# A nanobody against a staphylococcal PqqD family protein

The target is a PqqD family protein from Staphylococcus, possibly a single domain of it. The binder is a 125-residue nanobody.

Target sequence: MTLKKNLFVKYRTLNESGFLIKNNQAYQIDEVGILIWENIDGINNEEDIINIVSAKFNKEKKDIESDVKEFIKELYKNKLIE

Starting nanobody: EVQLVESGGGLVQPGGSLRLSCAASGVNFRSYAAGWFRQAPGKGREFVATHGGGYLRDRTNYADSVKGRFTISRDNAGNSVYLQMNSLRAEDTAVYYCLFQRGYGVRPLDAPDYWGQGTQVTVSS

Modelled complex:
Amino acid sequence: MTLKKNLFVKYRTLNESGFLIKNNQAYQIDEVGILIWENIDGINNEEDIINIVSAKFNKEKKDIESDVKEFIKELYKNKLIE
Amino acid sequence: EVQLVESGGGLVQPGGSLRLSCAASGVNFRSYAAGWFRQAPGKGREFVATHGGGYLRDRTNYADSVKGRFTISRDNAGNSVYLQMNSLRAEDTAVYYCLFQRGYGVRPLDAPDYWGQGTQVTVSS
């Protein structure tokens, strides 16, 4: 199942931090979160995102898989993705 | 409620070692960056070490004054973070505080940081 951003979320970066704004609530994400967010495009699925993070940060998939899944789950919980 | 309980402080001779522990409850530990700060008498709180939570579990940073002597680690299963302090010096004398900050998840900008109550480390001959 591919991942798709909520159309009403505003996204901005400052230095090495990302900011997601929905309604009047703002959320901060770090450089890993930025990579995940920028690769949620309606085409990539969760496994694709895991592979992208693994390659970018030179980490084994088994070492980062659960963390990427948790981040995606948090995006759903906060209705930042659909 | 979130609670942080530090332990492992005490009196030790110069050159000695101590291991500090910080146990967290009431929080999803995997989503937090954890760190240690210290405060010597008459000074502000000084950064010591951080261990990234969540997305890059082994990312660590240290203050220059402790590099090579202190090691931060964490045990996600036990909801704990540790600071191994070796080659202790008199200038390491301080109250050591653990800090949990949601740095690697989707964090509301106004979410609070969580601090422990502190544990005293005294390095004296």
């Amino acid at each position: 199942m591919t991942l798709k951003k909520n159309l009403f979320v505003k996204y901005r970066t400052l230095n090495e931090s990302g900011f997601l704004i929905k309604n009047n609530q703002a959320y901060q994400i770090d450089e890993v979160g930025i990579l995940i967010w920028e690769n949620i495009d309606g085409i990539n699925n969760e496994e694709d995102i895991i592979n992208i993070v693994s390659a970018k940060f030179n980490k084994e998939k088994k070492d980062i898989e659960s963390d990427v899944k948790e981040f995606i789950k948090e995006l759903y919980k906060n209705k930042l993705i659909e | 409620e979130v609670q942080l309980v530090e332990s492992g402080g005490g009196l030790v001779q110069p050159g000695g070692s101590l291991r500090l522990s910080c146990a967290a409850s009431g929080v999803n530990f995997r989503s937090y960056a954890a760190g240690w700060f210290r405060q010597a008498p008459g000074k502000g709180r000084e950064f010591v070490a951080t261990h990234g939570g969540g997305y890059l579990r082994d990312r660590t940073n240290y203050a220059d004054s402790v590099k090579g002597r202190f090691t931060i680690s964490r045990d996600n299963a036990g909801n704990s973070v540790y600071l191994q302090m070796n080659s202790l010096r008199a200038e390491d004398t301080a109250v050591y505080y653990c800090l949990f900050q949601r740095g690697y998840g989707v964090r509301p900008l106004d979410a609070p940081d969580y601090w422990g109550q502190g544990t005293q480390v005294t390095v004296s001959s």

The site combines a helical face, including Val32, Asp67, Phe71 and Glu74, with a strand running from Ala26 to Ile29. Hydrophobic side chains lie among acidic ones. The nanobody's CDR1 and CDR2 loops mainly meet the helices, while CDR3 also reaches the strand. Each chain is numbered sequentially, without an antibody numbering scheme.

All structures and outcomes here come from computation, not measurement. Each variant mutates the baseline, the best nanobody so far, and is compared with it.

## 1. Positions 54, 106 and 107

This variant has proline in place of Gly54, glutamine in place of Val106 and phenylalanine in place of Arg107. Its predicted interaction loses strength, and the baseline stands.

In the baseline, Gly54 grazes target Asp67, Val106 rests against target Tyr27, Phe71, Glu74 and Leu75, and Arg107 pairs backbones with target Gln28. Polar glutamine may suit the largely hydrophobic surroundings of Val106 poorly, but no reliable pose emerges to test this.

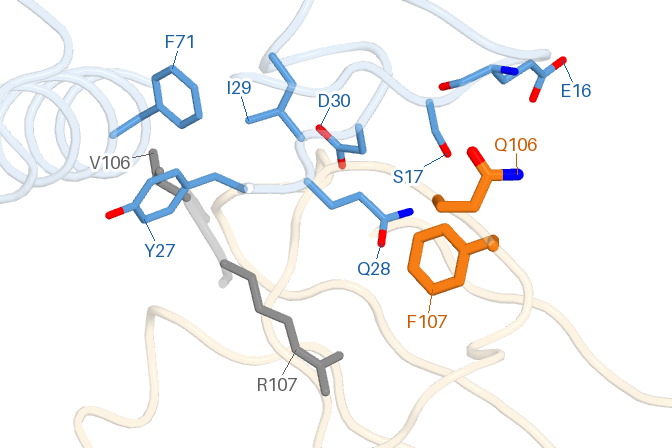
Gln106 and Phe107 overlaid on the baseline pose near target Tyr27, Gln28 and Phe71, with old side chains gray, new ones orange and target residues blue. These views use one predicted model apiece and draw its polar contacts as dashes; some don't hold up in repeat predictions, and the text doesn't count them.

## 2. Positions 55 and 108

In the predictions, lysine in place of Tyr55 with methionine in place of Pro108 appears to compromise binding. Neither is kept.

Tyr55 lies against target Val32, Asp67 and Phe71, and Pro108 against target Tyr27. Exchanging both rings for flexible chains may loosen the fit, although the variant cannot be placed with confidence.

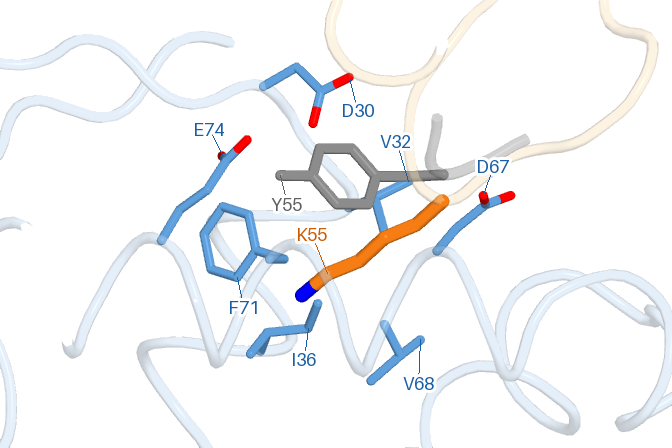
Lys55 overlaid on the baseline pose near target Val32, Asp67 and Phe71.

## 3. Positions 30, 31 and 55

With lysine in place of Arg30, asparagine in place of Ser31 and phenylalanine in place of Tyr55, the nanobody is predicted to bind far more strongly. It becomes the baseline.

Lys30 preserves the salt bridge to target Asp67, and Asn31 brushes target Glu70 and Glu74, where serine made no lasting contact. Phe55 keeps target Val32 but trades Asp67 and Phe71 for Val53, Phe57, Lys59 and Ile64, a mostly nonpolar patch. The binder's Tyr104 also gains target Val32. This variant alone cannot apportion the credit.

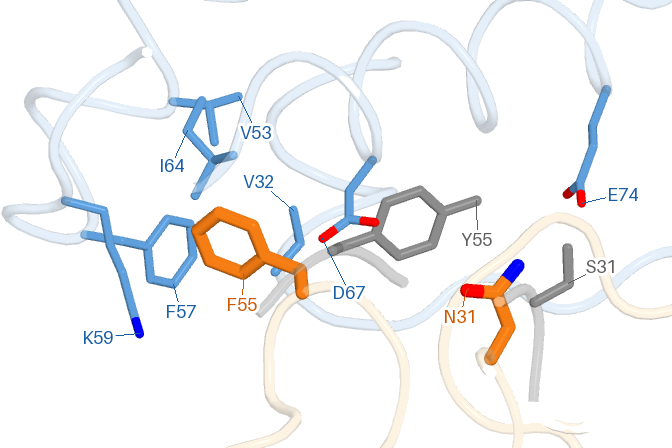
Phe55 and Asn31 with target Val32, Val53, Phe57, Ile64 and Glu74.

## 4. Position 58

With asparagine in place of Asp58, the modelled interaction probably loses strength, and aspartate stays.

Asp58 forms a salt bridge with target Lys59. Asparagine has a similar shape but no charge and finds no steady partner, suggesting that the charge is useful.

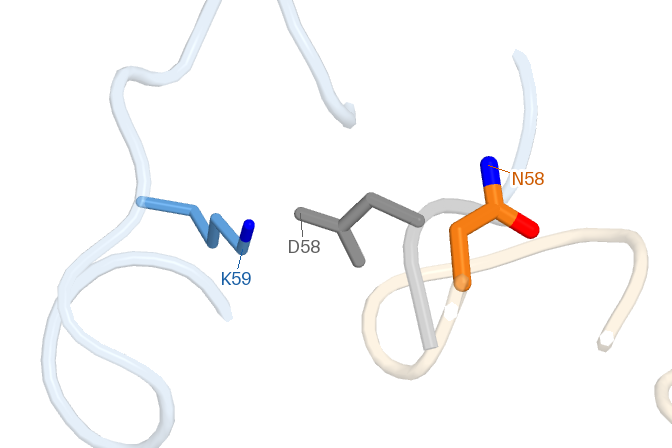
Asn58 in place of aspartate, with target Lys59.

## 5. Position 55

Tyrosine in place of Phe55 appears, by computation, to compromise binding greatly. Phenylalanine is retained.

The ring now touches only target Val32 and Asp67. Binder Arg107 gains a hydrogen bond to target Gln28, but Lys30 loses its salt bridge, and Tyr104 loses both its hydrogen bond to the target's Asp67 backbone and its packing on Phe71. This reversal isolates one hydroxyl group, which is plausibly costly to bury in the nonpolar patch.

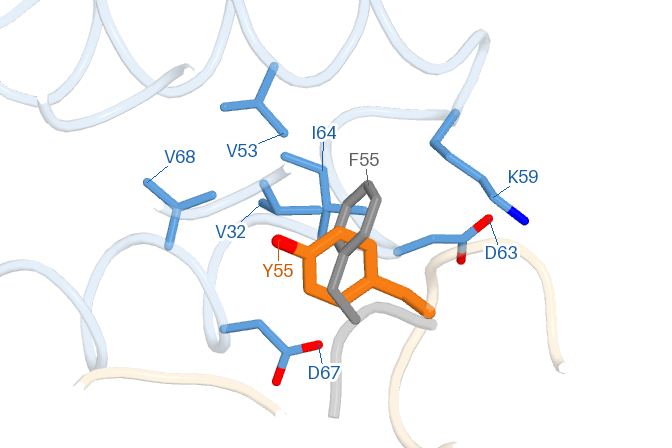
Tyr55 in place of phenylalanine, among target Val32, Val53, Ile64 and Asp67.

## 6. Positions 104 and 106

The variant with glycine in place of Tyr104 and threonine in place of Val106 is expected to bind far more weakly and is set aside.

Glycine removes a ring that covers target Val32, Asp67 and Phe71. Threonine keeps valine's branched shape but brings a hydroxyl toward target Tyr27 and Leu75. Either could be responsible, and the pose is too uncertain to say more.

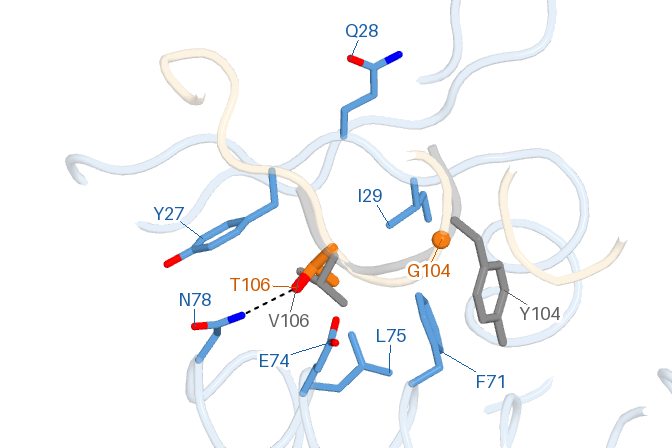
Gly104 and Thr106 with target Tyr27, Phe71, Glu74 and Leu75.

## 7. Position 56

With histidine in place of Leu56, the predicted interaction gains strength, and this variant becomes the baseline.

Leucine leans on target Val32, whereas histidine hydrogen-bonds to target Asp30. The binder's Lys30 meanwhile switches its salt bridge from target Asp67 to Glu70. A polar partner seems to suit this acidic rim better than another hydrophobic contact.

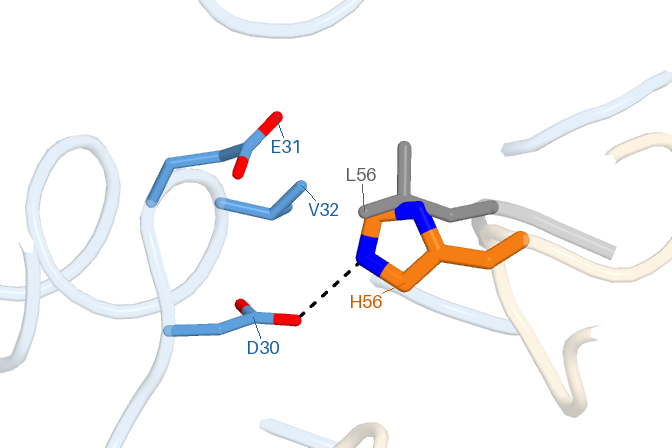
His56 in place of leucine, beside target Asp30, Glu31 and Val32.

## 8. Positions 54 and 107

In the models, tyrosine in place of Gly54 with threonine in place of Arg107 appears to compromise binding severely. The baseline is unchanged.

Arg107 holds target Gln28 through backbone pairing, a further hydrogen bond and packing. Threonine has less reach, while tyrosine adds bulk near target Asp67. Without a dependable pose, both explanations remain conjecture.

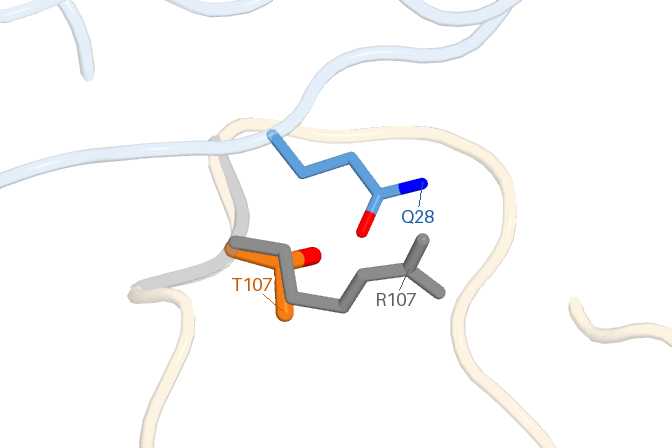
Thr107 in place of arginine, with target Gln28.

## 9. Positions 31 and 105

With tyrosine in place of both Asn31 and Gly105, the nanobody is predicted to bind far more weakly. Both mutations are dropped.

Position 31 hydrogen-bonds to target Glu70 before and after. Gly105 only skims target Gln28, Ile29, Phe71 and Glu74, whereas Tyr105 hydrogen-bonds to Asp67 and presses against Asp67, Glu70, Phe71 and Glu74. These richer contacts do not explain the decline.

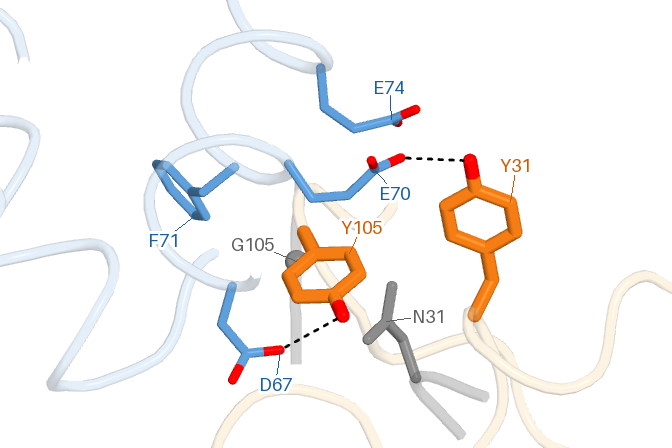
Tyr31 and Tyr105 with target Asp67, Glu70, Phe71 and Glu74.

## 10. Position 104

With histidine in place of Tyr104, the computed interaction loses much of its strength, so tyrosine stays.

Histidine merely grazes target Asp30, giving up the packing on Val32, Asp67 and Phe71 and the hydrogen bond to the Asp67 backbone. The smaller, more polar ring seems unable to span this surface.

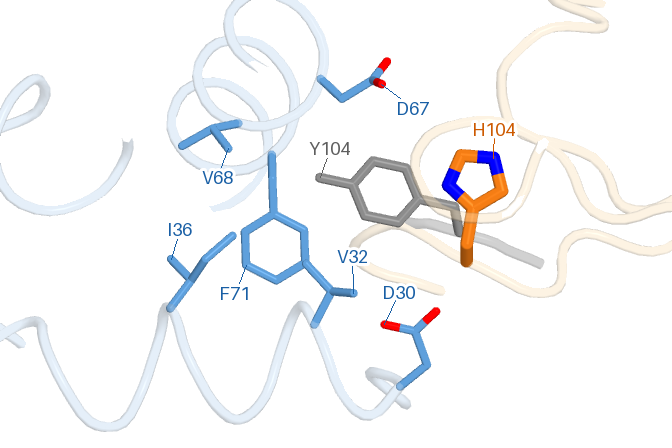
His104 in place of tyrosine, near target Asp30, Val32, Asp67 and Phe71.

## 11. Positions 104 and 109

Arginine in place of Tyr104 with phenylalanine in place of Leu109 appears to compromise predicted binding heavily. Neither is carried forward.

Arginine brings charge to the ring's seat on target Val32 and Phe71. Phenylalanine adds bulk where Leu109 fits against target Phe19 and pairs backbones with Ala26. No trustworthy pose results, and the two effects cannot be separated.

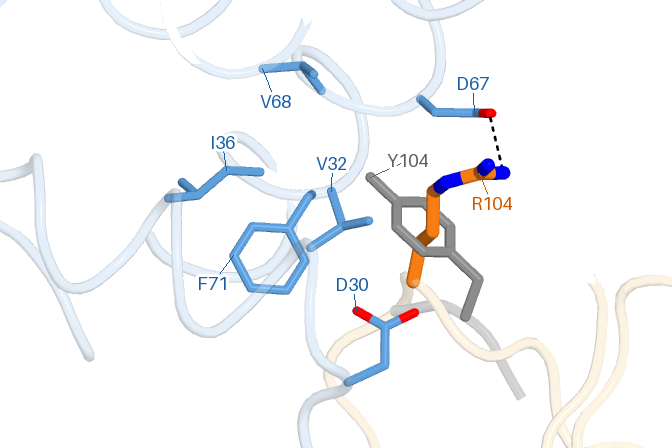
Arg104 in place of tyrosine, near target Val32, Asp67 and Phe71.

## 12. Positions 30, 105 and 107

The variant with tryptophan in place of Lys30, arginine in place of Gly105 and proline in place of Arg107 is expected to bind far more weakly. The baseline holds.

Its placement is unresolved, but chemistry suggests several costs. Tryptophan cannot form a salt bridge with target Glu70, arginine may crowd target Phe71, and proline lacks the amide hydrogen that pairing with target Gln28 may require.

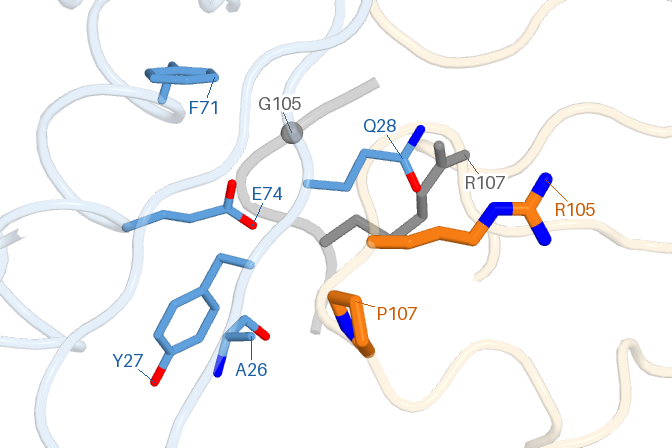
Arg105 and Pro107 overlaid on the baseline pose near target Tyr27, Gln28, Phe71 and Glu74.

## 13. Positions 57, 104 and 107

With tyrosine in place of Arg57, histidine in place of Tyr104 and tyrosine in place of Arg107, the modelled interaction weakens sharply. None is kept.

Position 57 loses its salt bridge to target Asp67, as does binder Arg102 to target Glu74. His104 now reaches target Val32 and Phe71 but hydrogen-bonds to Asp30 instead of the Asp67 backbone. Tyr107 retains only backbone pairing with target Gln28. New links from binder Lys30 to target Asp67 and from binder Phe55 to target Lys59 apparently fail to compensate.

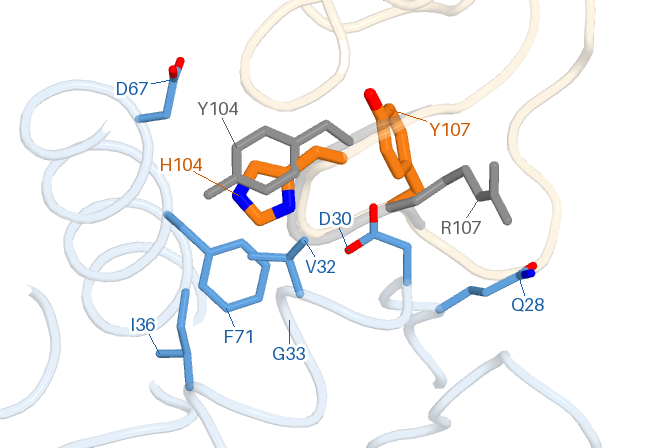
His104 and Tyr107 with target Gln28, Asp30, Val32 and Phe71.

## 14. Positions 33 and 104

In the predictions, valine in place of Ala33 with tryptophan in place of Tyr104 appears to boost binding. Both enter the baseline.

Tryptophan preserves tyrosine's packing and its hydrogen bond to the target's Asp67 backbone, and extends to target Asp30. Binder Arg57 gains a hydrogen bond to the target's Asp63 backbone. The broader ring is a plausible cause, but Val33, which like alanine has no steady target contact, could help indirectly.

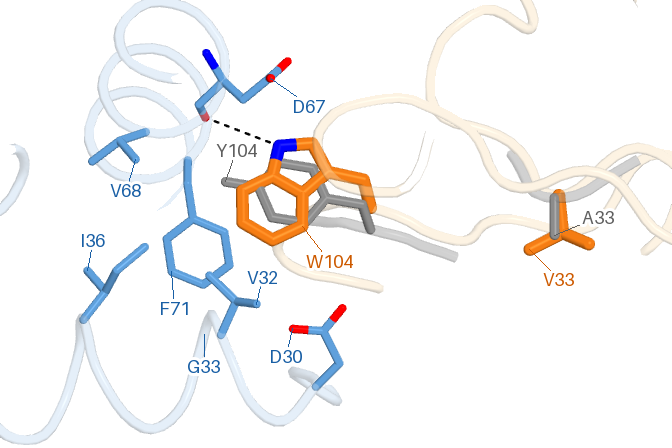
Trp104 and Val33 with target Asp30, Val32, Asp67 and Phe71.

## 15. Positions 55 and 56

With tyrosine in place of Phe55 and glycine in place of His56, the nanobody is predicted to bind far more weakly. The baseline stays.

Tyr55 picks up target Val68 but leaves Val53, Phe57 and Lys59, echoing variant 5. Gly56 exchanges the hydrogen bond to target Asp30 for a backbone bond to Lys59. The binder also loses the salt bridges of Lys30 and Asp58 and the hydrogen bond from Arg57 to target Asp63.

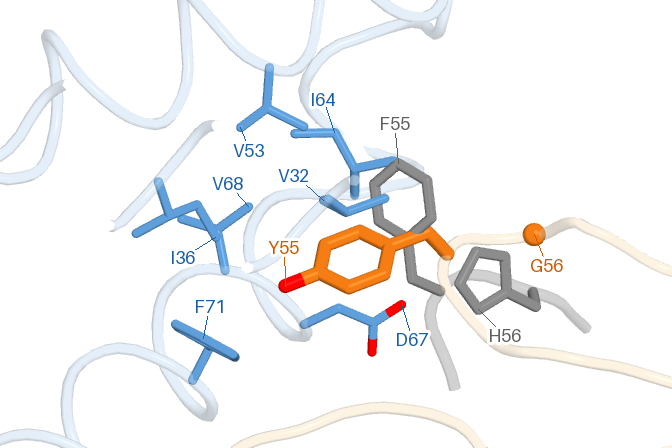
Tyr55 and Gly56 with target Val32, Val53, Ile64 and Val68.

## 16. Positions 57, 58 and 107

With lysine in place of Arg57, threonine in place of Asp58 and glutamine in place of Arg107, the predicted interaction loses a great deal of strength. The variant is set aside.

Lys57 keeps the salt bridge to target Asp67 but not the bond to Asp63. Thr58 releases target Lys59, and Gln107 keeps only backbone pairing with target Gln28. Binder Arg59 loses its salt bridge to target Glu31, and Trp104 its hydrogen bond. The cost may be spread across this polar network.

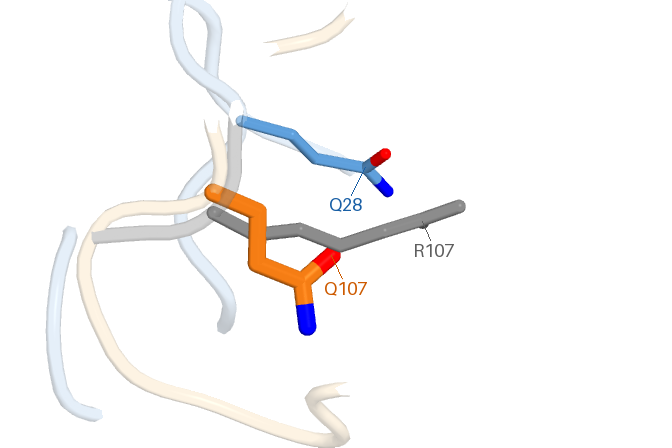
Gln107 in place of arginine, with target Gln28.

## What the target asks of a binder

The best design is variant 14, carrying Lys30, Asn31, Val33, Phe55, His56 and Trp104. Its interface is modelled with confidence, and it is predicted to bind far more strongly than the starting nanobody.

Final sequence: EVQLVESGGGLVQPGGSLRLSCAASGVNFKNYVAGWFRQAPGKGREFVATHGGGFHRDRTNYADSVKGRFTISRDNAGNSVYLQMNSLRAEDTAVYYCLFQRGWGVRPLDAPDYWGQGTQVTVSS

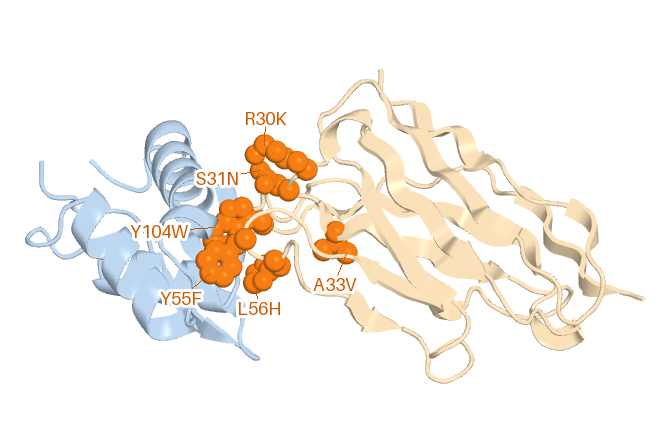
The final complex, with the target pale blue, the nanobody pale orange and side chains that differ from the start as orange spheres.

The predictions favor two aromatic anchors on the binder: phenylalanine at 55 for the target's nonpolar patch, and tryptophan or tyrosine at 104 over target Val32 and Phe71. Around them they favor complementary polar groups. Binder Lys30, Asn31, His56, Arg57, Arg59 and Arg102 meet the target's acids, while Asp58 meets its Lys59.

Along the target's strand, the favored design keeps nonpolar Val106, Pro108 and Leu109, with Arg107 and Leu109 pairing backbones with the target. These residues, like Gly54 and Gly105, change only in combinations, so their individual importance is less certain.

The predictions argue against a hydroxyl on the ring at 55, histidine at 104 and, probably, loss of the charge at 58. Bulk in place of either glycine also warrants caution, since added contacts alone do not ensure stronger predicted binding.